# Minibinder substitutions against a DUF4156 domain-containing protein

The target is a DUF4156 domain-containing protein.

Target sequence: MKTPSKTLLTLMAMATLCACSTQLTEQGLNVSLVTATSSNQCNLIRMFTVRGAGADETLRMALNEAGALGADSMAVADGKETSDGAEITGAALICRQ

Starting binder sequence: SISKRMRRRLIWAILNYILEKLESKKKKDDDKKEIIEELMEEAEEIKKEVEEGNEDAIEKFKELTEKIEEVFEDDDKFGVVDAVELFDN

Folding the sequences together gives this model.
Amino acid sequence: MKTPSKTLLTLMAMATLCACSTQLTEQGLNVSLVTATSSNQCNLIRMFTVRGAGADETLRMALNEAGALGADSMAVADGKETSDGAEITGAALICRQ
Amino acid sequence: SISKRMRRRLIWAILNYILEKLESKKKKDDDKKEIIEELMEEAEEIKKEVEEGNEDAIEKFKELTEKIEEVFEDDDKFGVVDAVELFDN
């Protein structure tokens, strides 16, 4: 039995959604969101700030940046609205052995 | 500090992120496909409540993240349960 082309349609739909926003990378998808409390047992790689068109895009940008830095986790240290969208300050963390 | 409006937008964004992680897990884990689909439906429902400004959505979001933690507790860290503390008053 051959697989129907619905899988291809799903991929095309996902690509259409990404035309308007930043797409999560594989590294960003695997980053875990943590809080300051749970991050106490983590090693900080570094802090960083990203700006995007809205909270959704900016969160994805932050997750991708944390992943690119080699983090397994990210804490959102701050988030605010800007005139053009949102700004997120994240902490790139190593929490797993 | 994070404003109430920004907090709502971040919950919405985190739910999208959860949906992408669940979709990825669904492709890799045939045994959990049905529970993953249920979690995705819950996430979509909570997204609608967040858009409507329903304050109950925050509590439902916390419950969802706890359920996800239970489902994946001996797998990769899903890593959203602790983010809920960002949304305390």

All structures and binding effects here are computational predictions, not measurements.

## F78K and L86F

F78K with L86F in the binder, compared with the running best (the starting design), produces looser predicted binding. The binder's loop residue F78 only grazes target S32, and lysine does little more, brushing S32 and R96. In binder helix 4, L86 rests against target V76, as does the phenylalanine replacing it. These similar contacts don't explain the loss, and neither substitution can be blamed alone.

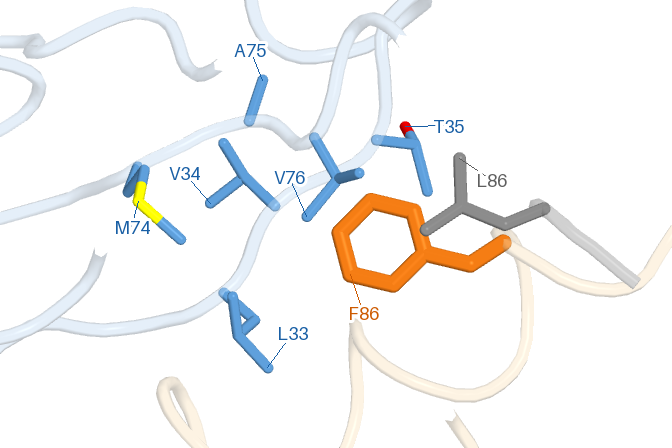
L86F near target L33, T35 and V76, with the old side chain gray, the new one orange and target residues blue. The close-ups each come from a single predicted structure, whose polar contacts are dashed; the text follows the consensus of the predictions, so the two can differ.

## R9T and I14K

With R9T and I14K, modelled binding comes out far weaker than for the running best. Both positions lie in binder helix 1, where R9 forms a salt bridge with target E81 and I14 sits against target L33. The variant has no reliable docked structure. Threonine cannot supply the positive charge, and lysine puts a charge beside a hydrophobic leucine, so either could contribute.

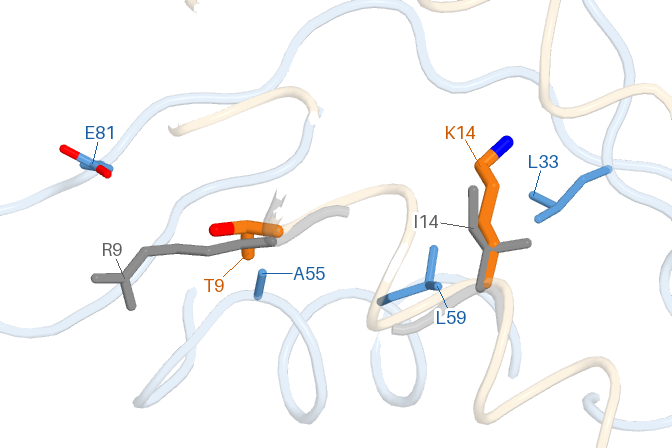
R9T and I14K laid onto the earlier design's pose, near target L33, A55, L59 and E81.

## K77E

The K77E variant is predicted to be about as good a binder as the running best, so it is not kept. The binder's loop residue K77 hydrogen-bonds to target S32 through its backbone, while glutamate only skims target N30, S32 and R96. Tolerance of a charge reversal suggests that this side chain contributes little, even with a target arginine nearby.

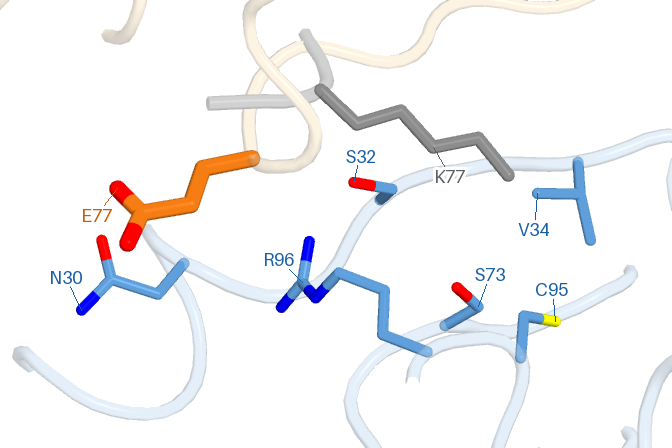
K77E near target N30, S32 and R96.

## I14D and L86A

Here I14D and L86A are examined together. Predicted binding is greatly diminished, and the binder cannot be placed on the target with confidence. Aspartate replaces the hydrophobic side chain that met target L33, and alanine shortens the one that reached target V76. Both failed variants at binder position 14 introduce a charge, which suggests that it needs to stay nonpolar, though each carries a second substitution.

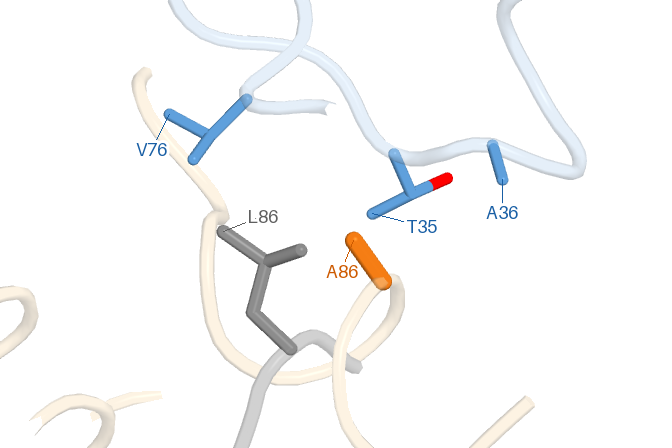
L86A near target T35, A36 and V76.

## M6N

Following M6N, this binder is expected to bind the target far less tightly. M6, in binder helix 1, lies across target A55 and the strand residues G79, K80, E81 and A86. With asparagine, no dependable pose emerges. A short, polar amide probably cannot cover this surface, and burying it would cost its hydrogen bonds to water.

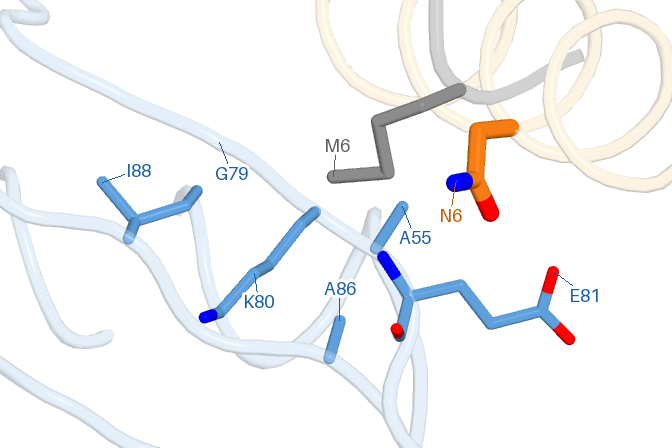
M6N near target A55, G79, K80, E81 and A86.

## Y17Q

Y17Q in the binder produces far looser predicted binding than the running best. Y17, in binder helix 1, nestles against target L33 and L63 and hydrogen-bonds to the backbone of target V31. Glutamine leaves the docking uncertain. It can still form hydrogen bonds, so the likelier problem is the loss of a broad aromatic face among the target's leucines.

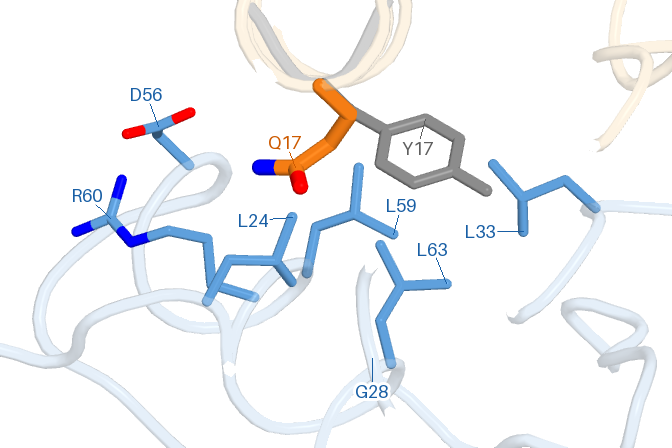
Y17Q near target L24, L33, L59 and L63.

## R5K

With R5K, computed binding comes out about equal to the running best, which stays in place. Lysine at this helix 1 position preserves both the packing and the salt bridge that arginine makes with target E81, as fits an exchange of long, positive side chains. Binder Y17 also picks up contact with target L24, without evident benefit.

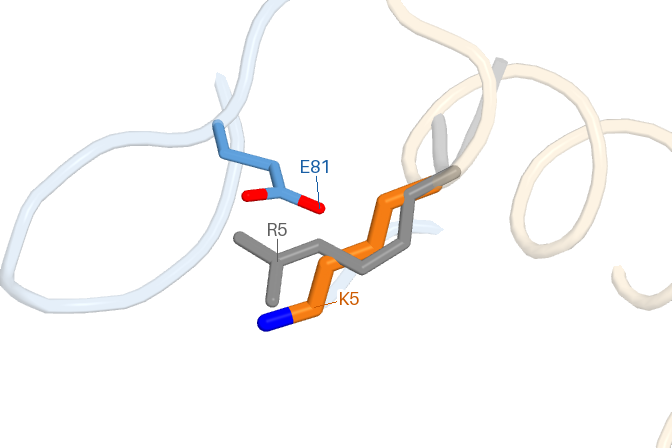
R5K beside target E81.

## Y17F

The Y17F variant is predicted to be a far better binder than the running best, and it takes over that role. Removing the hydroxyl gives up the hydrogen bond to the target's V31 backbone. The ring, previously against target L33 and L63, now fits among L24, L29 and L63, while binder K21 gains a hydrogen bond to the V31 backbone.

The ring plausibly settles better into this leucine cluster when it has no polar group to satisfy, with the lysine supplying the backbone's partner. Read alongside Y17Q, this suggests that the ring is the valuable part of the tyrosine.

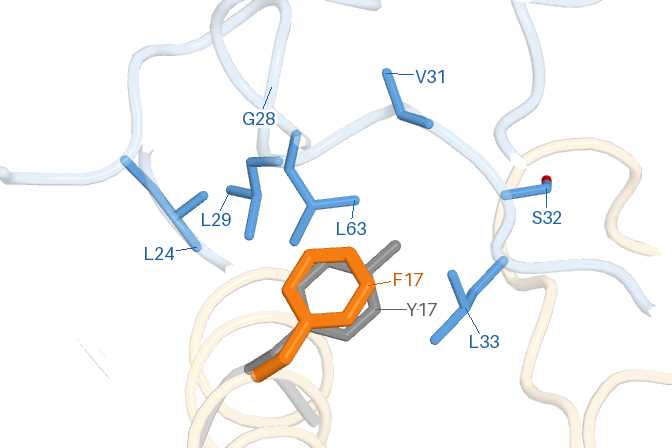
Y17F among target L24, L29, V31, L33 and L63.

## S24K and K77N

Here S24K and K77N are examined on the Y17F background. Predicted binding is essentially unaffected, and neither is kept. In binder helix 1, S24 hardly reaches target L29, whereas the longer lysine lies against it. N77 trades glancing contacts for a hydrogen bond to target R96, and the backbone of binder G79 gains one to target S32. These additions may be too exposed to water to offer much net gain.

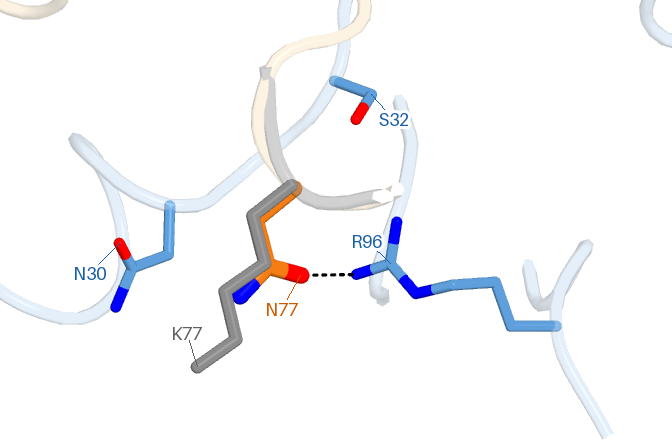
K77N, from the S24K and K77N candidate, near target N30, S32 and R96.

## K77N

Following K77N alone, this binder is expected to bind about as tightly as the running best, which is retained. Asparagine again hydrogen-bonds to target R96, which lysine only brushed, and binder F17 adds contact with target L33. The neutral result also makes it unlikely that S24K was masking a benefit from K77N.

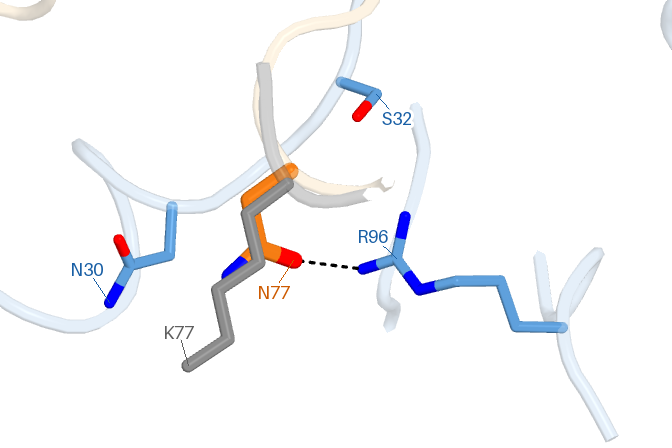
K77N near target N30, S32 and R96.

## I2M and M6F

I2M with M6F in the binder produces tighter predicted binding, and this candidate becomes the running best, carrying Y17F with it. In the binder's N-terminal loop, I2 touches target D78 and G79, while methionine touches only G79. M6 on this background covers target G79, K80 and E81, and phenylalanine extends the coverage to A55 and A86.

A flat ring should suit a surface where glycine and alanines leave room to approach the strand closely. That makes F6 an appealing explanation, but the gain belongs to the pair, since neither substitution is tested alone.

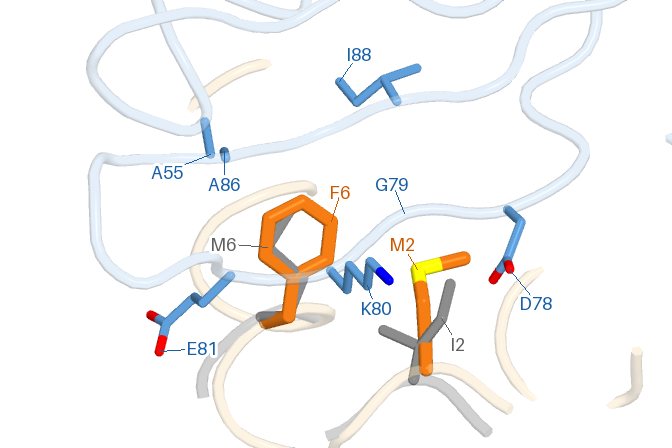
M6F and I2M near target A55, D78, G79, K80, E81 and A86.

## R9K

With R9K, modelled binding comes out about equal to the running best, so arginine stays. Both side chains lie against target E81 and form a salt bridge with it. Binder position 9 apparently has no particular need for arginine's guanidinium group.

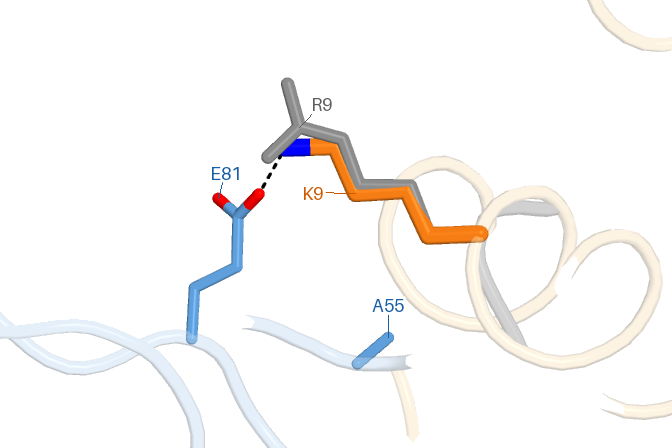
R9K near target A55 and E81.

## F6W

The F6W variant is predicted to be a worse binder than the running best. Tryptophan keeps phenylalanine's contacts, reaches target I88 and hydrogen-bonds to the backbone of target G79. Elsewhere, binder A13 gains contact with target A55, while binder M2 loses its contact with target G79.

The added contacts don't account for a decline. The bulkier ring may nudge the start of the binder out of position. With M6N in mind, this site seems to favor a sizeable hydrophobic side chain, up to a limit.

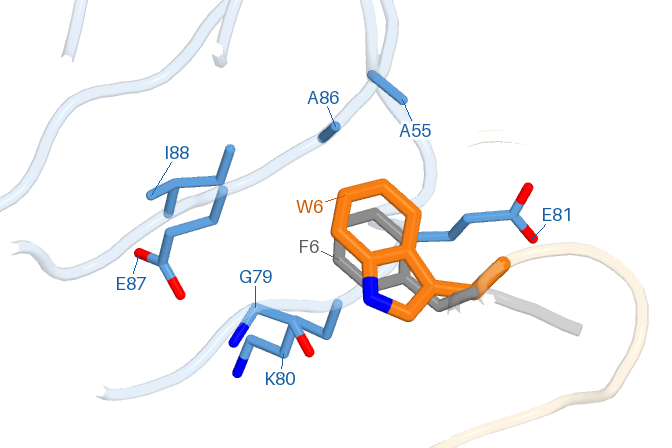
F6W near target A55, G79, K80, E81, A86 and I88.

## F17M and E85D

Here F17M and E85D are examined. Predicted binding is sharply diminished by the pair. Methionine keeps contact with target L63 and meets L33, but loses the ring's contacts with L24 and L29. In binder helix 4, E85 hydrogen-bonds to target T35 and T37, including the T37 backbone. Aspartate, one carbon shorter, still touches T35 but makes none of those bonds.

Both swaps look conservative, yet shape and reach appear to matter as well as chemical class. How the loss divides between them is unknown.

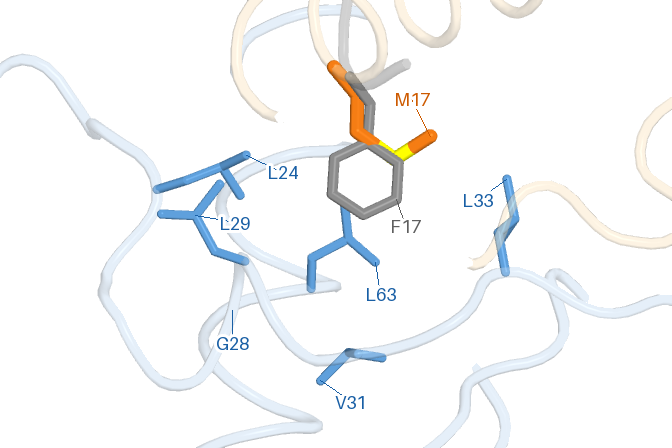
F17M near target L24, L29, L33 and L63.

## R9K and K77N

Following R9K and K77N, this binder is expected to bind about as tightly as the running best, and neither is carried forward. Binder K9 maintains the salt bridge to target E81, while N77 exchanges lysine's packing against target N30 for the hydrogen bond to R96. These individually neutral substitutions remain neutral together.

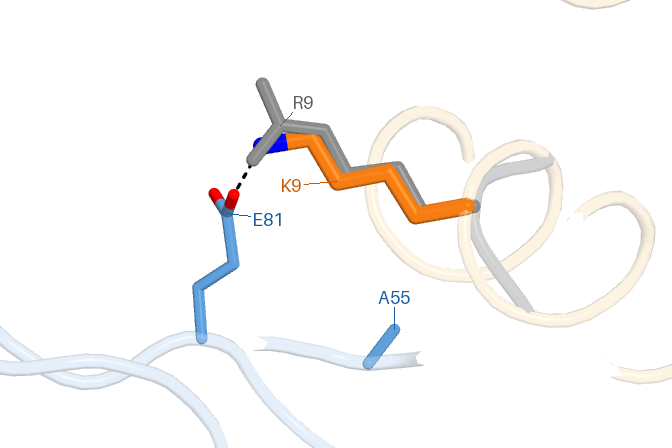
R9K, from the R9K and K77N candidate, near target A55 and E81.

## K77N and A83V

K77N with A83V in the binder produces roughly equivalent predicted binding, leaving the running best unchanged. N77 once more swaps contact with target N30 for a hydrogen bond to R96. A83, in binder helix 4, has no consistent contact with the target, and valine only just reaches target T35, probably too lightly to bury useful surface.

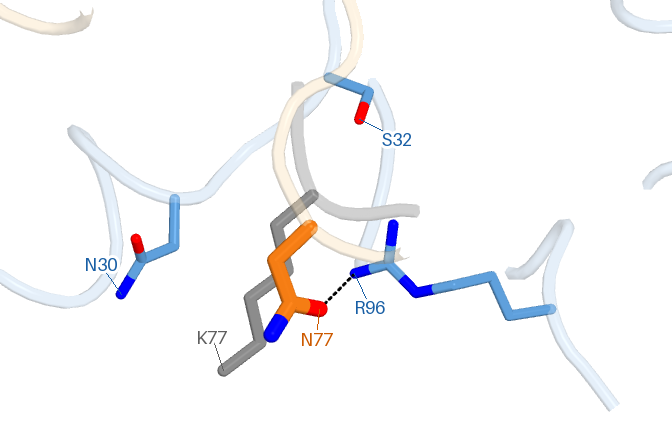
K77N, from the K77N and A83V candidate, near target N30, S32 and R96.

## R5N

With R5N, computed binding comes out about equal to the running best, and the substitution is not adopted. Asparagine gives up the salt bridge to target E81 and makes no lasting target contact. Binder K21 also stops packing against target L29. The bridge from position 5 therefore seems dispensable, perhaps because binder R9 is still available to pair with the same glutamate.

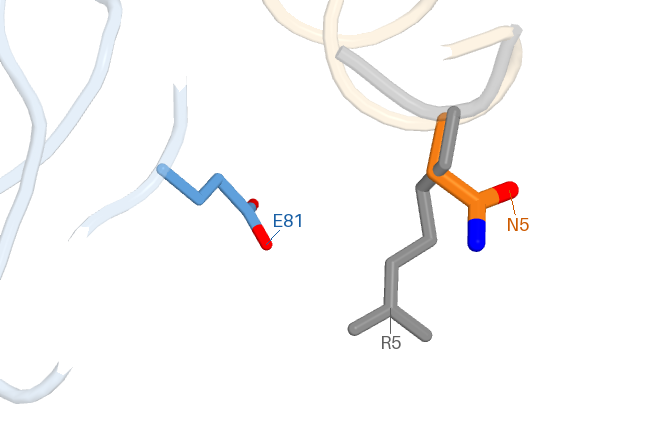
R5N near target E81.

## The resulting design

The best design overall carries I2M, M6F and Y17F. It is predicted to bind far better than the starting design, with a confidently modelled interface.

Final binder sequence: SMSKRFRRRLIWAILNFILEKLESKKKKDDDKKEIIEELMEEAEEIKKEVEEGNEDAIEKFKELTEKIEEVFEDDDKFGVVDAVELFDN

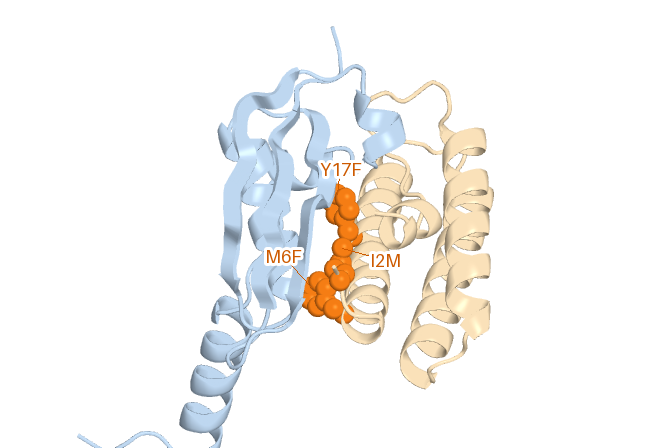
The whole final complex, with the target pale blue, the binder pale orange and the side chains that differ from the start as orange spheres.

## What this target wants from a binder

The predictions favor an interface carried by hydrophobic side chains along binder helix 1. The clearest preference is phenylalanine at position 17, among target L24, L29 and L63, with binder K21 hydrogen-bonding to the nearby target backbone. At position 6, they favor phenylalanine over the surface formed by target A55, G79, K80, E81 and A86, with methionine at position 2 beside it.

With less direct evidence, they favor keeping binder I14 against target L33, L86 unchanged, and E85 long enough to reach target T35 and T37. Arginine or lysine serves at position 9 opposite target E81, although the need for that charge is not isolated. Binder L10, W12, A13 and N16 also meet the target helix at D56 or L59, but their preferences are untested.

The modelled results argue against polar amides at binder positions 6 and 17, tryptophan at 6, the F17M and E85D combination and, probably, charges at 14. Positions 5, 24, 77 and 83 tolerate the substitutions tried, and extra contacts there bring no clear predicted gain.